# Minibinder variants against a CtsR family regulator

Target, a CtsR family transcriptional regulator from Bacillota: MADSIELYLKQLLELSTREYILIQRGDLAVKFNCVPSQINYVLSTRFTPEKGFLVESRRGGGGYIRIIKIKGFKSRDLSVIIKDLRDKELSKEQAADIIYSLYQEKIITRREAKIMEGAVEMVDSLSSQLPSGKGKEVNKELLLTMLEAILKDK

Starting binder, a 64-residue minibinder: PTVAELERMTPVELLISRRRFAKATGQYSWDGPPESDEPAAVAARRQLERYRVVFRAAVRRLAQ

Modelled complex:
Amino acid sequence: MADSIELYLKQLLELSTREYILIQRGDLAVKFNCVPSQINYVLSTRFTPEKGFLVESRRGGGGYIRIIKIKGFKSRDLSVIIKDLRDKELSKEQAADIIYSLYQEKIITRREAKIMEGAVEMVDSLSSQLPSGKGKEVNKELLLTMLEAILKDK
Amino acid sequence: PTVAELERMTPVELLISRRRFAKATGQYSWDGPPESDEPAAVAARRQLERYRVVFRAAVRRLAQ
Repeated sequence: MADSIELYLKQLLELSTREYILIQRGDLAVKFNCVPSQINYVLSTRFTPEKGFLVESRRGGGGYIRIIKIKGFKSRDLSVIIKDLRDKELSKEQAADIIYSLYQEKIITRREAKIMEGAVEMVDSLSSQLPSGKGKEVNKELLLTMLEAILKDK
Repeated sequence: PTVAELERMTPVELLISRRRFAKATGQYSWDGPPESDEPAAVAARRQLERYRVVFRAAVRRLAQ
């Protein structure tokens, strides 16, 4: 039951042209033939900020629920991170640390993070053949290039 | 690190520090390990939440 409710809500979010959906708690209870407390359970356990969602309830007891998919990032927020990076030099390990944490903060998707991780590993292998001192600049420039591509696509 | 120490870090420094803390405390996984109720694991997750709060505040402030 909880898995079916979760799947349905995620499908509605995927089809929405907005970053959110509005639903009535009663409509969900009727659709799934369940009690409102089951709906609340799904919202509190499956739609959390840690999992990339915000749930808002309408004041005044109207029964409406707003579920917002955190796309992880407004373009202004990613721009701040890109600006901060320009002042840095990064080891391979630090670049990997940043990629992981961006995924955990829901700024980038898991697929984006895995692709970026692969790129950092390959470039590190190739840059071991460069004059010493160049690898940290290359790691920074690679990470900046990938994040700027993500920013432009958003 | 204390909240005051975190508040002195830039957004990028917070991202690096967060990952290193997660690795050191076993809270690191791409697939998400089962949640543990051990006191050390609970404390580690609370510290990661402090990282999140401070990071989001820093990014929001600099985006103004």

The site is a largely helical surface of the target, where nonpolar I81, L85, I98, L102 and I107 lie among charged D84, K88, D97 and E105. The binder meets it with its second and third helices and the loop between them. Unless marked otherwise, residues numbered up to 64 are the binder's and higher numbers are the target's. All structures and outcomes here are model predictions, unverified by experiment. Each variant is made from, and compared with, the current lead, initially the starting binder.

1. E35D shortens an acidic loop residue that has no lasting contact with the target. Modeling suggests that the binder retains its affinity. D35 also stays clear of the target, which probably explains the indifference. The starting binder remains the lead.

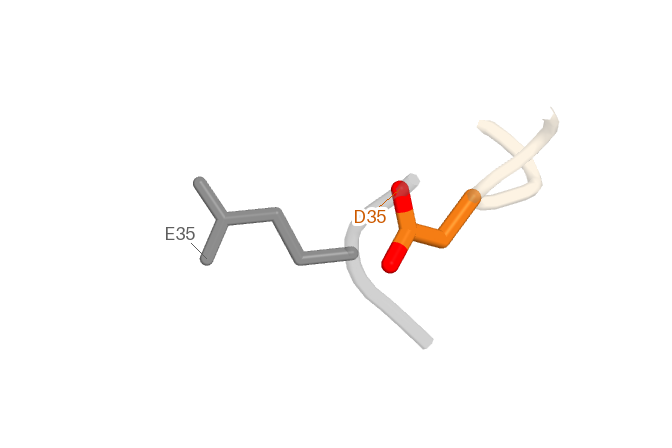
E35D, with no target residue near enough to draw; in the close-ups, old side chains are gray, new ones orange and target residues blue. Throughout, dashed lines are the polar contacts of just the one model drawn; the discussion ignores those that don't recur across predictions.

2. Y28M replaces a loop tyrosine that rests against Y100. The variant's predicted affinity stays about level with the current lead. M28 lies against Y100 too, so this contact does not seem to need an aromatic ring. The substitution is not kept.

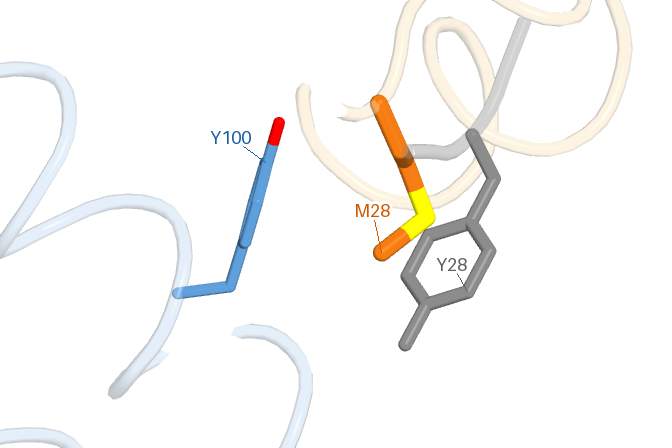
Y28M beside target Y100.

3. I16Y+E49N+R52H+F55K alters both contact helices. I16 sits against Q94, D97 and I98, and F55 against I81, E105 and I107; R52 grazes Q104 and E105, and E49 has no regular partner. The predicted result is a large loss of affinity, and the variant is dropped. The model cannot place it reliably on the target. A charge in F55's largely nonpolar seat and extra bulk at 16 are plausible causes, though neither is tested alone.

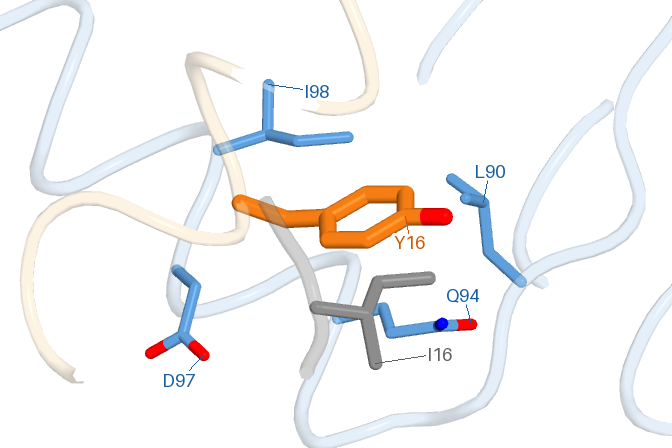
I16Y with target L90, Q94, D97 and I98.

4. E13N+Y28I changes a second-helix glutamate lying against K88 and the tyrosine beside Y100. With this pair, the binder is expected to track the current lead closely. Both new side chains make only glancing contact. T10 gains a hydrogen bond to K88, and K23 replaces R19 in a salt bridge to D97. These polar contacts appear interchangeable, and the lead is unchanged.

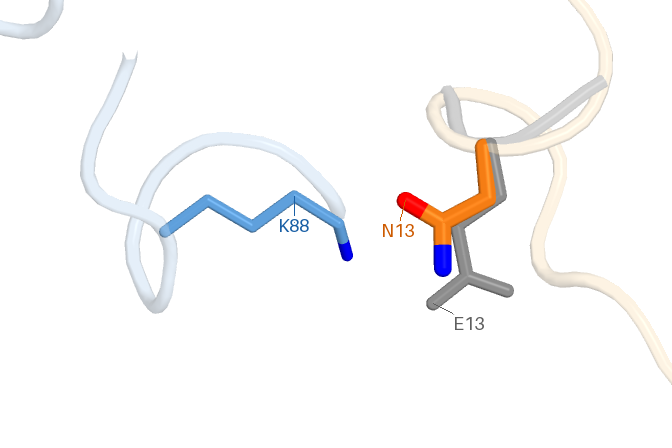
E13N beside target K88.

5. P11I+W30Q+R56H+L62W spans both helices and the loop. W30 nestles among Y100, Y103, A113 and K114, R56 forms a salt bridge with E105, L62 covers V80, and P11 brushes V80 and D84. The modeled complex is far less tight than the current lead's, so the set is discarded. Q30 only skims Q104, H56 turns to K71, W62 stays on V80, and I11 remains marginal. The T10–D84, R19–D97 and S29–Y100 links disappear, despite new ones from Y28 and D31. Losing the tryptophan's broad surface is a likely contributor, but is not isolated.

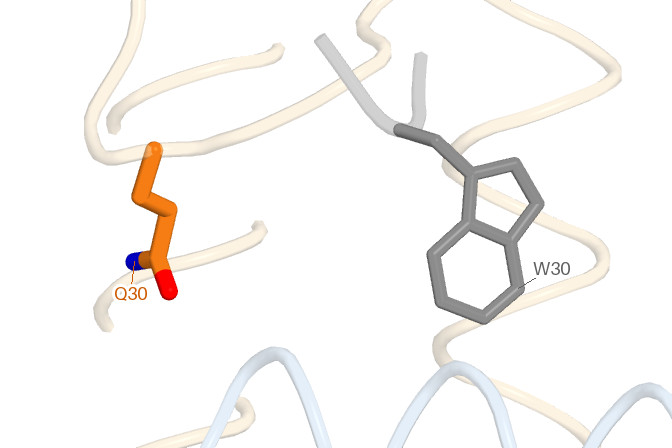
W30Q, with the old binder overlaid on the new pose and no target residue near enough to draw.

6. L62M swaps the third-helix leucine on V80 for a more flexible nonpolar residue. Modeling suggests essentially unchanged affinity. M62 reaches D84 as well as V80, and W30 adds E117, to no evident benefit. Either side chain seems adequate to cover V80, and leucine stays.

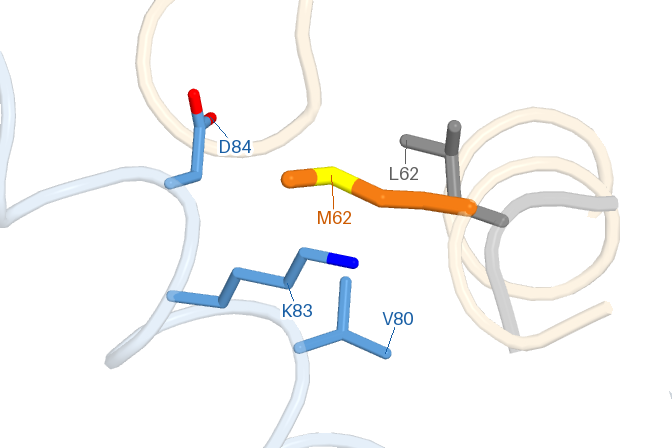
L62M with target V80, K83 and D84, the old binder overlaid on the new pose.

7. T10K+E13D+R20Y+A63D affects four contacts: T10's hydrogen bond to D84, E13's packing against K88, R20's salt bridge to D97 and A63's backbone hydrogen bond to R76. Predicted affinity sinks far below the current lead, and nothing is retained. D13 and D63 form salt bridges with K88 and R76, but K10 hardly reaches D84 and Y20 has no stable partner. The new ion pairs apparently cannot offset the other changes. Threonine just before a helix often caps it, so T10K may also disturb the binder itself.

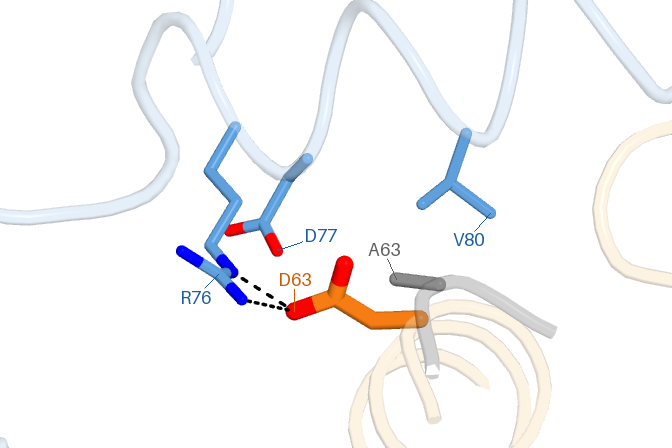
A63D with target R76, D77 and V80.

8. L15Q replaces a second-helix leucine that fits against I98, S101 and L102, with its backbone hydrogen-bonded to S101. The prediction is a large affinity loss, with no dependable bound arrangement. As a single substitution, this pins the effect on position 15. Burying a polar amide against I98 and L102 probably costs hydration without restoring the leucine's hydrophobic packing. L15 stays.

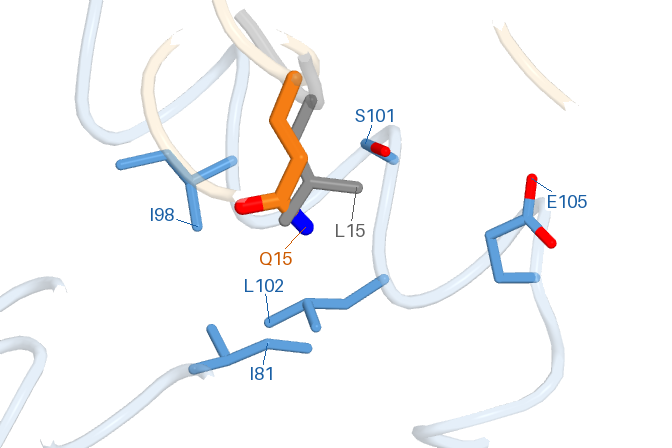
L15Q among target I81, I98, S101, L102 and E105.

9. Y28V puts a small branched residue in place of the tyrosine on Y100. The binder is expected to perform much like the current lead. V28 scarcely meets Y100, K23 again takes over D97 from R19, and W30 adds E117. Close packing by residue 28 appears dispensable. The lead does not change.

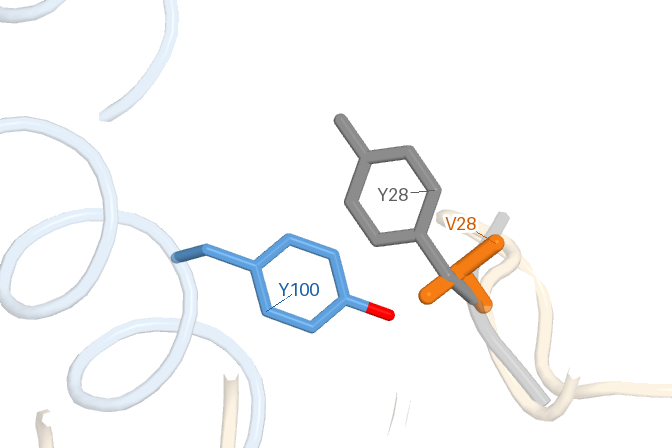
Y28V beside target Y100.

10. V12N+R20H changes two second-helix residues. V12 is tucked among D84, L85, K88 and I98, with a backbone hydrogen bond to D84, and R20 pairs with D97. The modeled complex is less tight than the current lead's, and the pair is rejected. N12 adds hydrogen bonds to D84 and the I81 backbone, while H20 offers D97 a hydrogen bond in place of the salt bridge. The new bonds may not repay placing an amide beside L85 and I98, although R20H could share the cost.

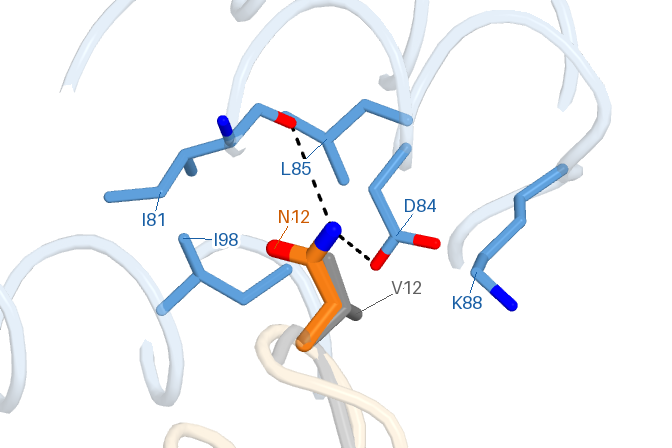
V12N with target I81, D84, L85, K88 and I98, the old binder overlaid on the new pose.

11. T10Y+V12D+L15S+Y28W replaces the threonine bonded to D84, the two aliphatic residues flanking I98, and the tyrosine on Y100. Modeling suggests a steep fall in affinity and yields no trustworthy complex. Serine would leave L15's nonpolar seat underfilled, and D12 would bring negative charge next to D84. Both fit the earlier results at these positions, though individual effects cannot be separated. The variant is dropped.

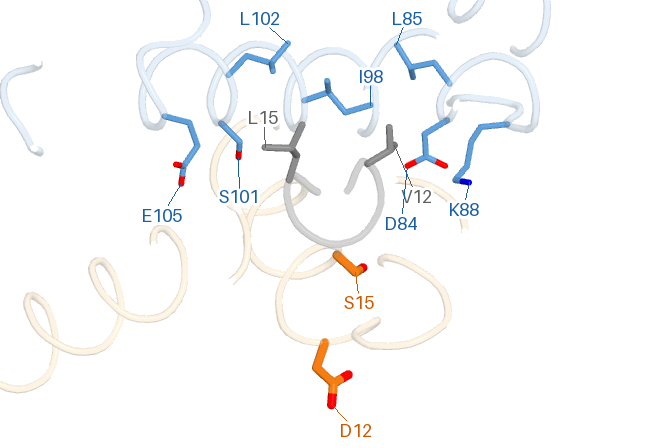
L15S and V12D, overlaid on the earlier design's pose, with target D84, L85, K88, I98, S101, L102 and E105.

12. Y28E makes the loop residue on Y100 acidic. Predicted affinity rises above the current lead, and this variant takes its place. E28 still lies against Y100, so its contacts do not explain the gain. Since methionine, isoleucine and valine brought no improvement, charge or polarity may help here, perhaps by favoring the loop's bound shape.

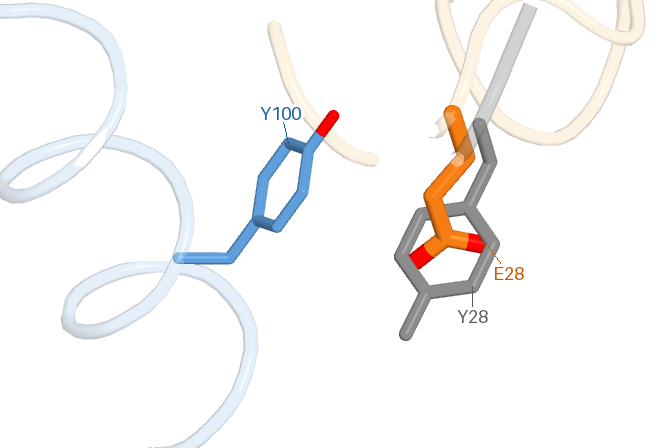
Y28E beside target Y100.

13. E28D+E35D+R50T+R52S shortens two loop acids and removes two third-helix arginines. E28 rests on Y100, R52 grazes E105, and the other two have no lasting target contact. The prediction is an affinity gain, and all four are carried forward. D28 makes a backbone hydrogen bond to Y100, S52 hydrogen-bonds to E105, and K23 pairs with D97, while R19, S29 and W30 each lose a hydrogen bond involving backbone. D35 and T50 stay out of contact. Serine may fit beside E105 better than arginine, but no substitution can be credited alone.

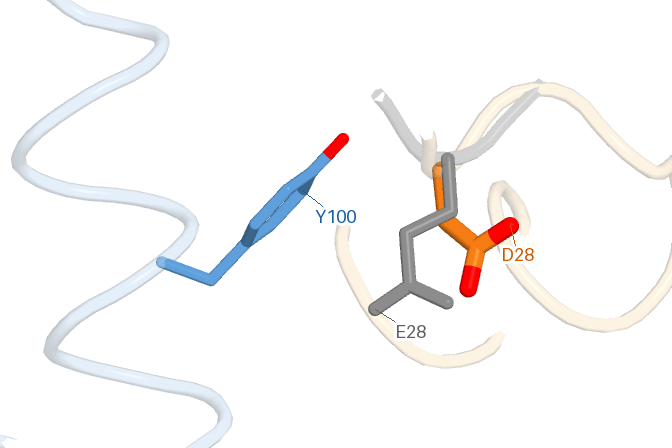
E28D beside target Y100, the old binder overlaid on the new pose.

14. R19K+P34S changes a second-helix arginine lying along D97 and Y100, and a loop proline away from the target. With both, the binder is expected to outbind the current lead, and it becomes the new one. K19 keeps those contacts and forms a salt bridge to D97, as K23 loses its own. W30 gains a backbone hydrogen bond to Q104, and D28 loses its bond to Y100. S34 touches nothing steadily, so the gain could come from lysine's fit, a more adaptable loop, or both.

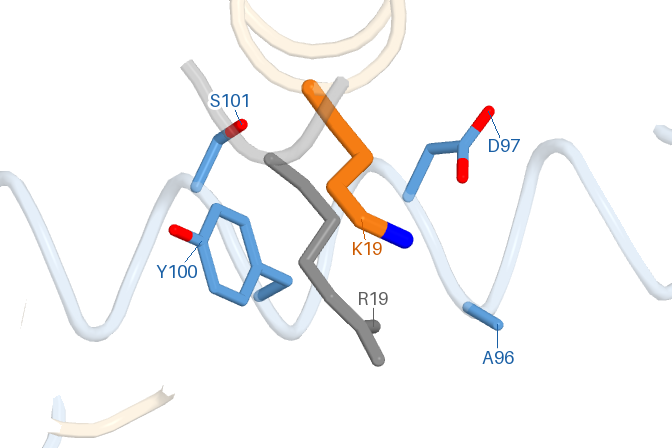
R19K with target A96, D97, Y100 and S101.

15. L15F+I16M+S52Y+R60I alters L15 on I98, S101 and L102, I16 on Q94 and I98, S52 with its bond to E105, and R60, which brushes K71. The modeled complex is much weaker than the current lead's and is set aside. F15 leaves I98 and spreads toward I81, E105 and I107, while M16 keeps the old partners. Y52 and I60 make no stable contact, and the R56 bond to the E105 backbone and V59's contact with F73 are lost. The ring at 15 may be too large, though S52Y is also suspect.

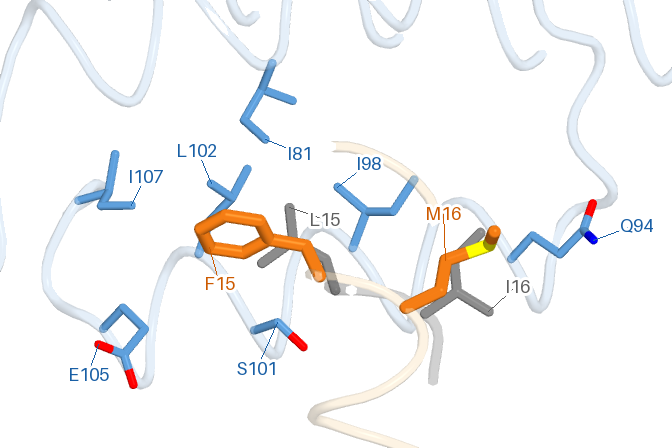
L15F and I16M with target I81, Q94, I98, S101, L102, E105 and I107.

16. A63H enlarges an alanine at the end of the third helix, against R76. Modeling suggests that the binder loses affinity. H63 touches both R76 and V80, but V59 parts from F73. The bulkier side chain may nudge the helix out of place, so alanine is retained.

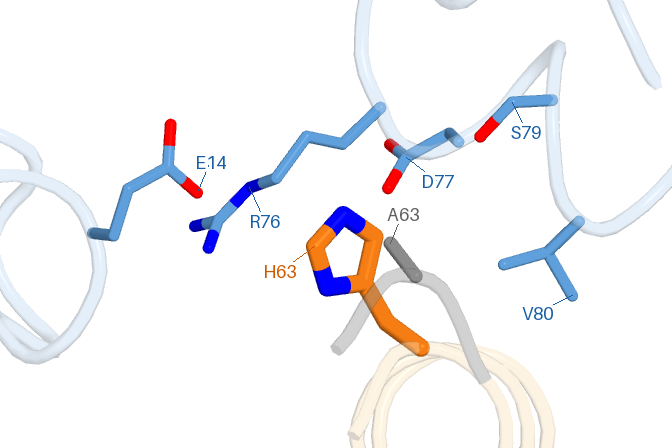
A63H with target E14, R76, D77, S79 and V80.

17. K19A+D28N removes two charges: the lysine that lies along Y100 and pairs with D97, and the aspartate now just skirting Y100. Predicted affinity stays about level with the current lead. A19 still meets D97 and Y100 and makes a backbone hydrogen bond to S101, while N28 remains peripheral. L15 gains I81 and V59 loses F73. Neither charge seems essential when both go together. The lead is unchanged.

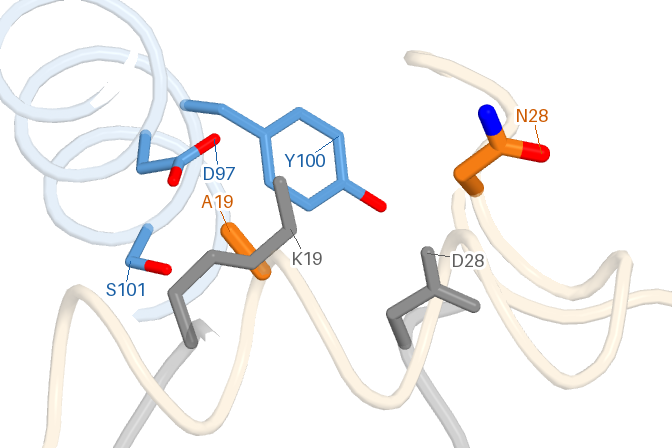
K19A and D28N with target D97, Y100 and S101.

The best design is variant 14, which differs from the start by R19K+Y28D+P34S+E35D+R50T+R52S. Its predicted binding is far better than the starting binder's, and its interface is modeled with confidence.

Final sequence: PTVAELERMTPVELLISRKRFAKATGQDSWDGPSDSDEPAAVAARRQLETYSVVFRAAVRRLAQ

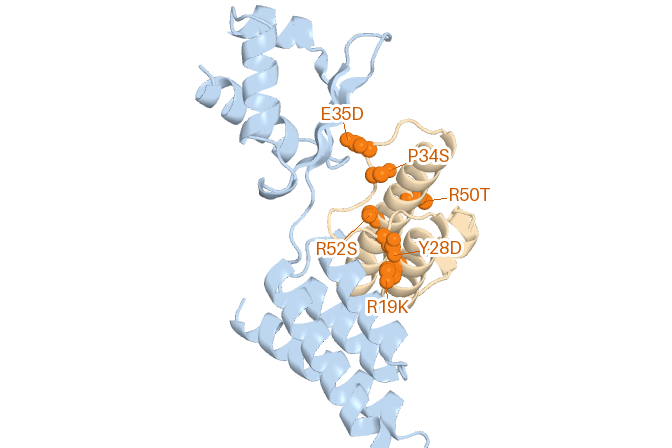
The final complex, with the target pale blue, the binder pale orange and side chains that differ from the start as orange spheres.

For this target, the predictions favor a core of modest aliphatic side chains, V12, L15 and I16, around I98 and its neighbors. The evidence is firmest for leucine at 15. F55 against I81 and I107, and W30 among Y100, Y103, A113 and K114, look worth preserving, although each is replaced only alongside other residues. Position 62 accepts leucine or methionine over V80, and position 63 prefers alanine to histidine.

Around this core, the favored design sets T10 against D84, K19 against D97, D31 against R110, and R18, S52 and R56 against E105. The pairing with D97 is flexible, and position 28 tolerates many residues, with glutamate the only one to give a predicted gain alone. The models argue against polar or charged residues in the nonpolar seats and against extra bulk at the end of the third helix. They also show that added hydrogen bonds, salt bridges or packing need not mean tighter predicted binding.